Target, a DUF3572 domain-containing protein from Flavimaribacter sediminis: MALCADILSWISANEEMMSRFWALSGLTPETLRDAAAQPGFAAGVFDFLANHEPTLLAYCEDRQISPQTIVNAWYSENGGPLPGANP

Starting antibody Fv: VH: QVQLVESGGGVVQPGRSLRLSCAASGFTFSKYHMHWVRQAPGKGLEWVAIIWYDGSQKYYADSVKGRFTISRDNSKNTLHLQMNSLRAEDTAIYYCARAEGGIGILQHPWDMDVWGQGTTVTVSS VL: QSVLTQPPSVSEAPRQRVTISCSGSSSNSRHYVINWYQQFPGKAPKLLIYYDDERASGVSDRFSGSKSGTSASLAISGLQSEDEAYYYCAAIDPLRRSVVFGGGTKLTVL

Here is the predicted structure of the unmutated complex.
Amino acid sequence: MALCADILSWISANEEMMSRFWALSGLTPETLRDAAAQPGFAAGVFDFLANHEPTLLAYCEDRQISPQTIVNAWYSENGGPLPGANP
Amino acid sequence: QVQLVESGGGVVQPGRSLRLSCAASGFTFSKYHMHWVRQAPGKGLEWVAIIWYDGSQKYYADSVKGRFTISRDNSKNTLHLQMNSLRAEDTAIYYCARAEGGIGILQHPWDMDVWGQGTTVTVSS
Amino acid sequence: QSVLTQPPSVSEAPRQRVTISCSGSSSNSRHYVINWYQQFPGKAPKLLIYYDDERASGVSDRFSGSKSGTSASLAISGLQSEDEAYYYCAAIDPLRRSVVFGGGTKLTVL
Repeated sequence: MALCADILSWISANEEMMSRFWALSGLTPETLRDAAAQPGFAAGVFDFLANHEPTLLAYCEDRQISPQTIVNAWYSENGGPLPGANP
Repeated sequence: QVQLVESGGGVVQPGRSLRLSCAASGFTFSKYHMHWVRQAPGKGLEWVAIIWYDGSQKYYADSVKGRFTISRDNSKNTLHLQMNSLRAEDTAIYYCARAEGGIGILQHPWDMDVWGQGTTVTVSS
Repeated sequence: QSVLTQPPSVSEAPRQRVTISCSGSSSNSRHYVINWYQQFPGKAPKLLIYYDDERASGVSDRFSGSKSGTSASLAISGLQSEDEAYYYCAAIDPLRRSVVFGGGTKLTVL
């Protein structure tokens, strides 16, 4: 949960990432709190990063952490590897 | 064999109503947000409306607000567009389109990945 | 009341690269995401690129999308005759729950 909260904080500080998050999730500021209480919310937040390499690398560079840390969290929540050679 | 088939198009006079239907097959319809998009003859695409997978949320382009109503029947795998107070500028091919579905919070409501072949609506006197 | 501007047509020789632009005249592009659609005459549109730069399933890596500040671009490399079609950008405002299409660009492969 601490990692999930930091990712959300990072998304909210970047208008481009924020717009992408709203578009992918279908959420708005009004619905986010209720969604955050749902099972699988953290998995979705990790998936937002893990399924888009430019976003993943940008977050990891800004936070000075290994992308493997995010991939491991994503795998732990979703049970699968990152998307393959298509993008 | 994911498929969307529109029906209910025709020729109507201005001010009249028409109801379009879209029959879905080959996927779990109730898991997917759905759109209507139209294209006037020789013109570009114009988004019309979206409905959430469960029918709970509906949004419209300004050009059709108050005149058109999107709806769905998940028990019959059908999407509908009720078009009232039709105008000449509503003349178009009307497509239904499926948004990519997601599990959990990533519902992907805006990426229209499957389209029907359209049904033609002509509004003329 | 957003307007998306695309060139009405572009053309380029086979095996070359072409770029199709898409720009909004009255919107802040930081709040929008861009999808791209391909349409052959008499056919339904097909999703190519969603959310600025993600290729849809089954779309060749010759197609790529990008967005920078106030504009978006679709690039097609290694042009083939079967790439001749109309190409539409669509701007999504996820907070206003709306989509606006550009006017479309006809691609001709010479």

The site is largely helical, centred on the target's Ser19 to Ser25 and the loop that follows. Antibody residues carry H: or L: for the heavy or light chain, target residues have no prefix, and numbering is sequential along each chain. CDR-H3 sets H:Ile105 against Phe21, Leu27, Phe41 and Gly44, and hydrogen-bonds through its backbone to Leu24. The light chain covers Trp22 and Ala23 and forms salt bridges with Arg20. All structures and outcomes here are computed, with no binding measurements behind them.

The first variant pairs L:E54Y with L:P94N, and predicted binding is essentially unchanged. In CDR-L2, the tyrosine trades a salt bridge to Arg20 for a hydrogen bond and reaches Leu24. In CDR-L3, the asparagine bonds to the backbone of Trp22 and Leu27, while L:Leu95 loses Pro29. Neither change is kept.

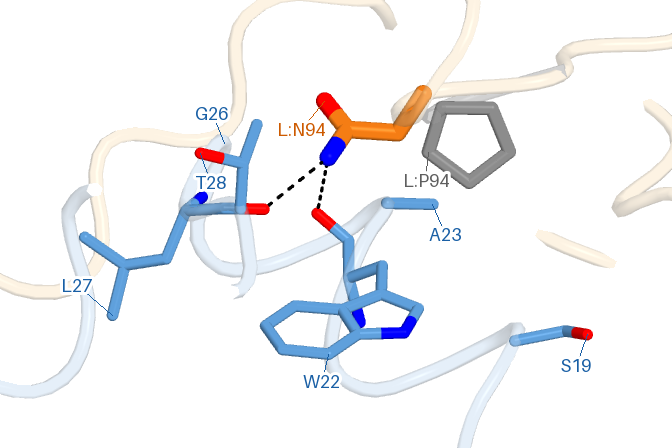
L:P94N beside Trp22, Ala23 and Leu27, with the old side chain gray, the new one orange and target residues blue. The close-ups each come from a single predicted structure, whose polar contacts are dashed; the text goes by what most predictions agree on, which may be fewer bonds.

L:P94F alone is predicted to destabilize the complex severely. The proline rests against Trp22 and Ala23, and with phenylalanine there the antibody cannot be placed reliably. The ring may be too large for this spot.

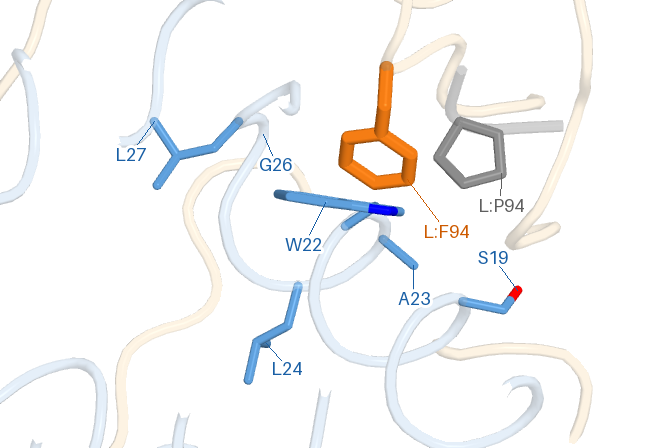
L:P94F near Trp22, Ala23 and Gly26.

With H:H108N, predicted binding is much weaker. This CDR-H3 histidine lies against Leu24 and shares a backbone hydrogen bond with it. Asparagine could in principle keep that bond, so the ring probably contributes packing or loop shape, though no dependable pose emerges to confirm it.

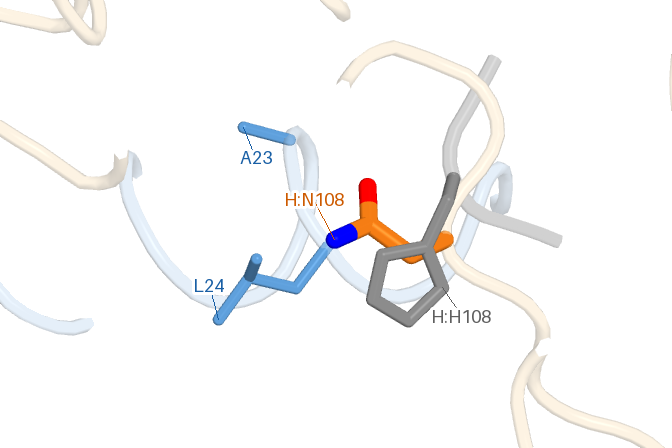
H:H108N next to Ala23 and Leu24.

The modelled interface deteriorates with L:Y51M and L:R97V. The CDR-L2 tyrosine covers Ala23 and Leu24, and the CDR-L3 arginine hydrogen-bonds to the Gly26 backbone, which a valine side chain cannot do. The new contacts are uncertain, and either change could be responsible.

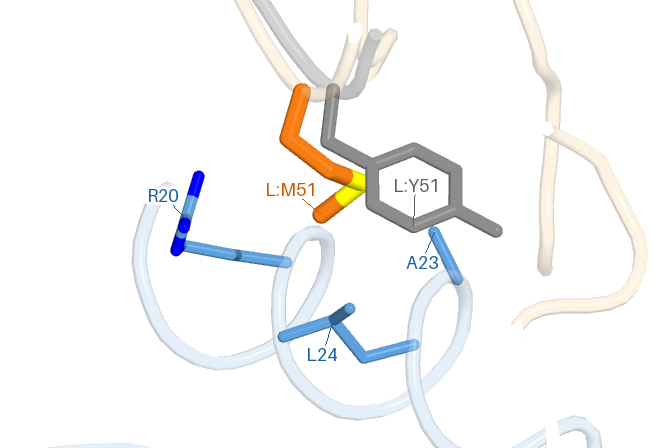
L:Y51M with Arg20, Ala23 and Leu24.

Combining H:I105Y, H:W110L and L:Y51I makes predicted binding far weaker. The changes replace the isoleucine in the hydrophobic patch around Phe21, along with the aromatic rings that meet Ala23. No convincing arrangement results, and their effects cannot be separated.

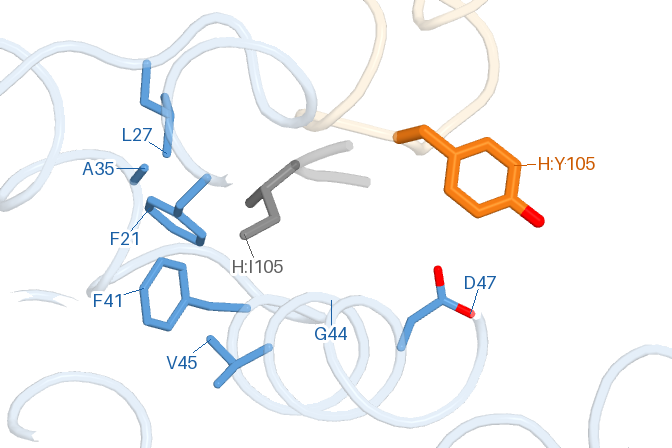
H:I105Y among Phe21, Leu27, Phe41 and Gly44, with the variant laid onto the earlier design's pose.

L:Y51W by itself is predicted to destabilize the complex greatly. Tryptophan preserves the aromatic character facing Ala23 and Leu24, yet the binding mode becomes ill-defined. I suspect there is too little room for the larger ring.

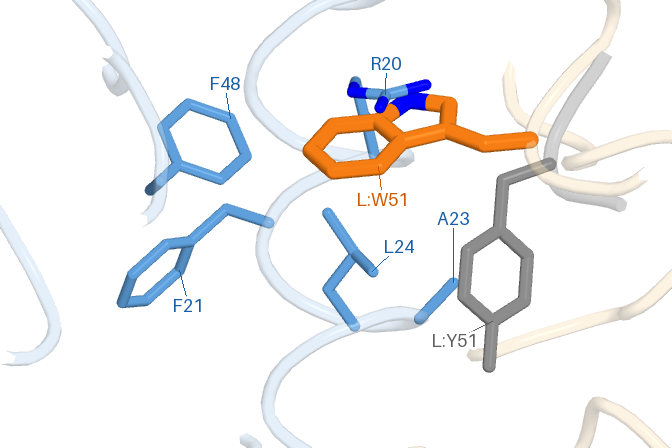
L:Y51W near Arg20, Ala23 and Leu24, superimposed on the earlier design's pose.

With H:E100A, H:I103R and L:E54Y, the modelled interface improves. H:Ile103 has no steady target contact, whereas the arginine forms a salt bridge with Asp47 and lies along Asn78 and Leu82. Neither residue at H:100 holds a contact, and L:Tyr54 exchanges the Arg20 salt bridge for packing against Arg20 and Leu24, staying on His52. The long, positive arginine seems the likeliest contributor, although it is not tested alone. This variant becomes the running best.

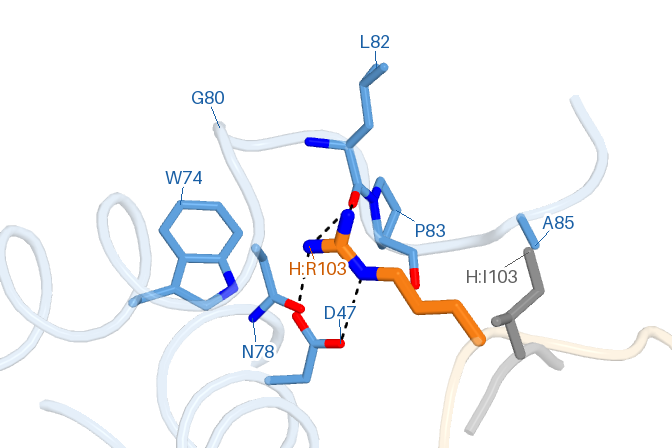
H:I103R with Asp47, Asn78 and Leu82.

Adding H:G102F, H:P109I and L:Y51G weakens predicted binding sharply. H:Gly102 has no steady partner, H:Pro109 sits on Gly26, and L:Tyr51 covers Ala23 and Leu24. Replacing a glycine and a proline could reshape CDR-H3, but the variant's placement is too uncertain to tell.

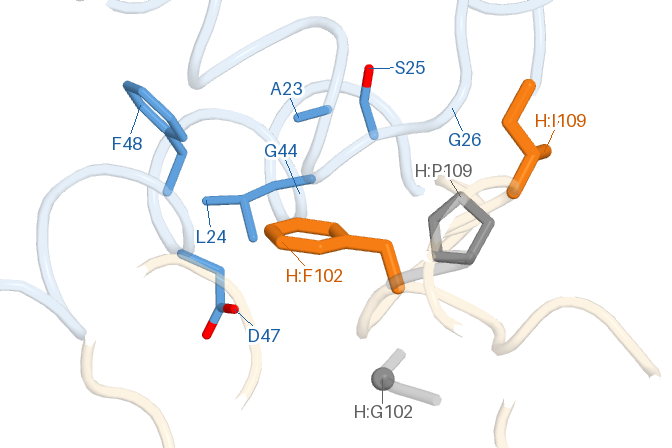
H:P109I and H:G102F, shown with Leu24, Gly26, Asp47 and Phe48.

L:Y51S alone is predicted to stabilize the complex, and it is carried forward. Serine gives up Ala23 but still touches Leu24. Elsewhere, H:Ala100 now meets Pro87, and H:Arg103 hydrogen-bonds to the side chain and backbone of Asn78. Trimming the ring may let CDR-H3 settle more closely onto the target.

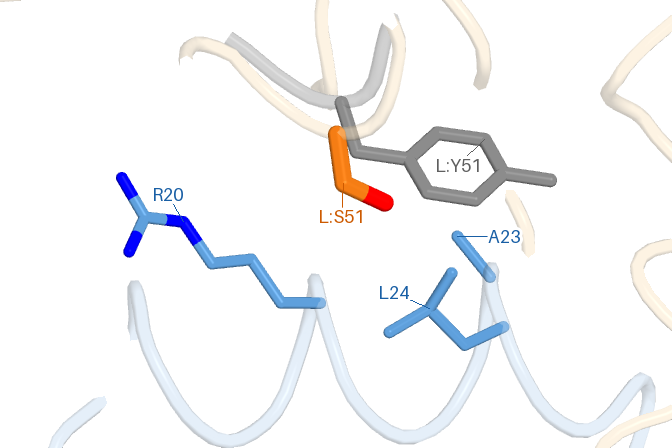
L:Y51S beside Arg20, Ala23 and Leu24.

L:H31S leaves predicted binding about where it is. The CDR-L1 backbone hydrogen bond to Ser19 survives, as it needs no particular side chain, and a new contact with Glu16 brings no evident benefit. The histidine stays.

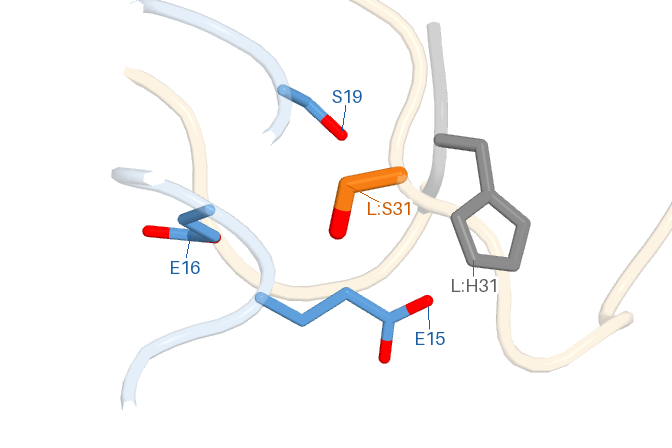
L:H31S near Glu15, Glu16 and Ser19.

Under H:G101E, H:I105Y and L:S51M, the modelled interface deteriorates badly. The tyrosine leaves Phe21, Leu27 and Gly44 to lie against Gln38, Gly40 and Phe41, suggesting that it does not fit the isoleucine's recess. The glutamate finds no steady partner, while the methionine spreads over Arg20, Ala23 and Leu24. Hydrogen bonds to Asn51 and Glu15 appear, but H:Ala100 loses Pro87 and H:Arg103 loses its bonds to Asn78. Those are the contacts that arrived with L:Ser51, so renewed bulk there may share the blame.

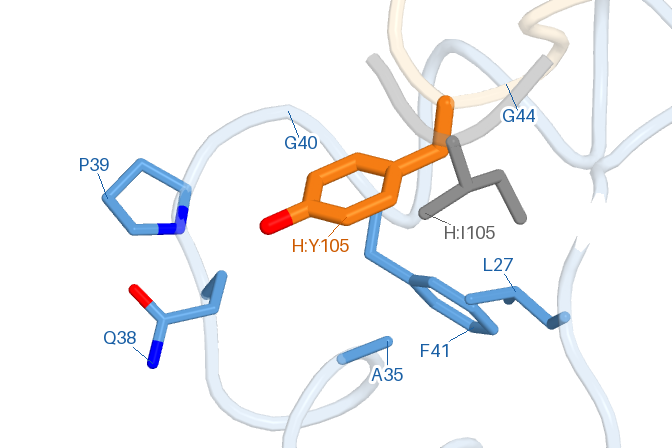
H:I105Y with Leu27, Gln38, Gly40 and Phe41.

Predicted binding is weaker with H:G101T and H:G102S. These glycines only graze the target around Ala85, and their replacements make no lasting contact. Their neighbour H:Arg103 loses its Asp47 salt bridge, its bond to the Gly80 backbone and its packing on Leu82, although L:Ser51 gains a bond to Arg20. The glycines probably allow a backbone shape that aims the arginine.

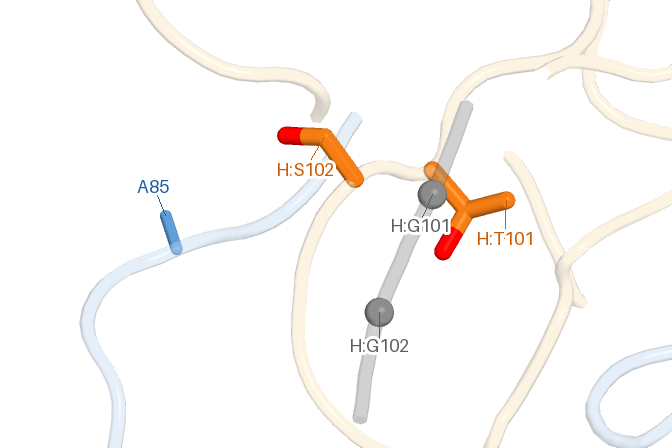
H:G101T and H:G102S near Ala85.

Together, H:G102Y and L:Y54H are predicted to destabilize the complex strongly. One replaces the glycine just before H:Arg103, and the other puts a smaller, more polar ring where tyrosine meets Leu24 and His52. With no trustworthy pose the cause stays open, though every variant replacing H:Gly102 has fared poorly.

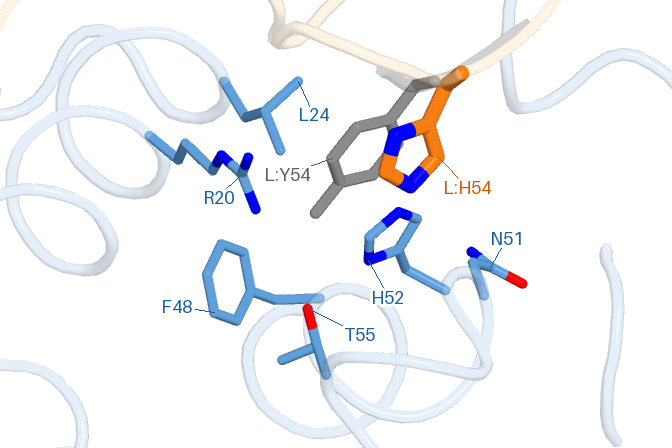
L:Y54H near Arg20, Leu24 and His52, overlaid on the earlier design's pose.

L:S51V with L:S57R gives stronger predicted binding and becomes the running best. The compact valine keeps Leu24 and adds packing and a backbone hydrogen bond to Arg20. Further along CDR-L2, the arginine retains the serine's backbone bond with Pro87 and also leans on that residue. The backbone bond to Ser19 passes from L:His31 to L:Arg30, and H:Arg103 loses its bond to the Asn78 side chain. Added packing at either changed position could explain the gain.

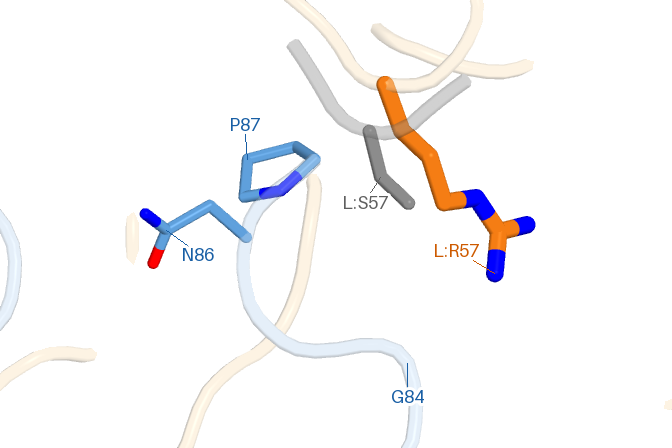
L:S57R with Gly84, Asn86 and Pro87.

With H:D113W, L:R30T and L:Y54T, the modelled interface holds about level, and the running best stands. H:113 has no steady contact either way. The threonines only brush the target, giving up a salt bridge with Glu15 and packing on Leu24 and His52. L:Asp52 and L:Val33 also lose their hold on Arg20, while H:His108 gains packing on Leu24. The contacts do not explain why these losses cost so little.

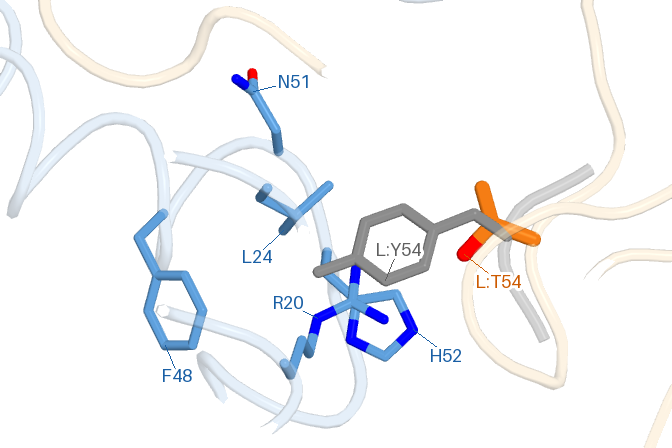
L:Y54T beside Arg20, Leu24 and His52.

L:Y32F and L:R57N make no appreciable difference to predicted binding and are not kept. Neither ring at L:32 engages the target steadily, and asparagine preserves both the backbone bond and the packing with Pro87. A positive charge at L:57 therefore seems unnecessary.

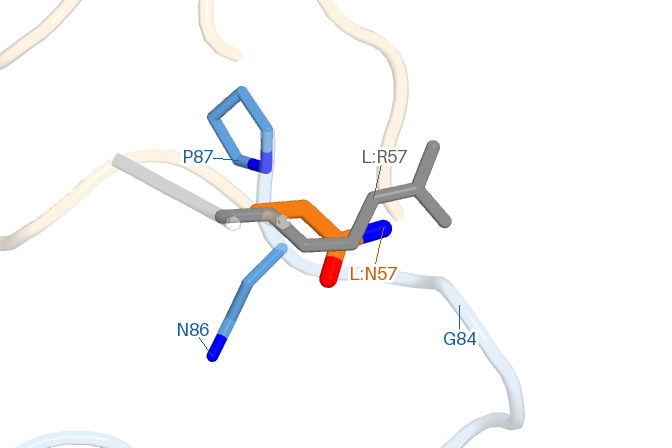
L:R57N with Gly84, Asn86 and Pro87.

The overall best design carries H:E100A, H:I103R, L:Y51V, L:E54Y and L:S57R, and its predicted binding is far stronger than at the start, with a confidently modelled interface.

Final sequence: VH: QVQLVESGGGVVQPGRSLRLSCAASGFTFSKYHMHWVRQAPGKGLEWVAIIWYDGSQKYYADSVKGRFTISRDNSKNTLHLQMNSLRAEDTAIYYCARAAGGRGILQHPWDMDVWGQGTTVTVSS VL: QSVLTQPPSVSEAPRQRVTISCSGSSSNSRHYVINWYQQFPGKAPKLLIYVDDYRARGVSDRFSGSKSGTSASLAISGLQSEDEAYYYCAAIDPLRRSVVFGGGTKLTVL

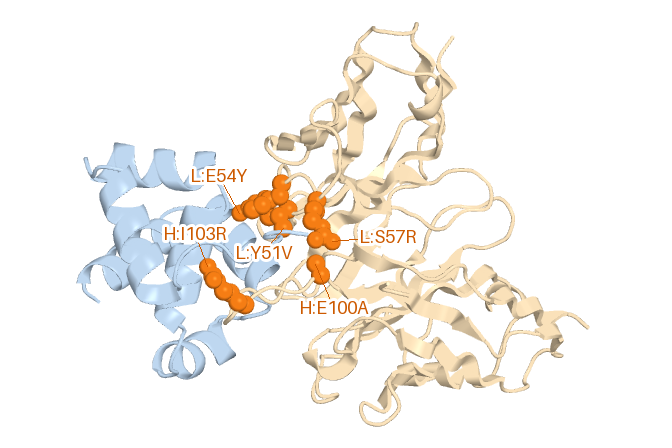
The whole final complex, with the target pale blue, the antibody pale orange and side chains that differ from the start as orange spheres.

Against this target, the predictions favor a CDR-H3 that joins hydrophobic packing to a well-placed charge. That means isoleucine at H:105 against Phe21, Leu27 and Phe41, H:Leu106 against Leu24 and Phe48, and arginine at H:103 reaching Asp47, preceded by glycines. H:Gln107 and H:His108 bond to the Leu24 backbone, while H:Pro109 and H:Trp110 cover the neighbouring surface.

On the light chain, they favor a small side chain such as serine or valine at L:51 and a compact one at L:94 against Trp22 and Ala23. The best model also has aspartates pairing with Arg20 and L:57 meeting Pro87, while side chains at L:30, L:31, L:54 and L:57 appear to have some latitude. The clearest changes to avoid are tryptophan at L:51, phenylalanine at L:94 and asparagine at H:108. Tyrosine at H:105 and replacement of the glycines at H:101 and H:102 also look unfavorable, although that evidence comes only from combined changes.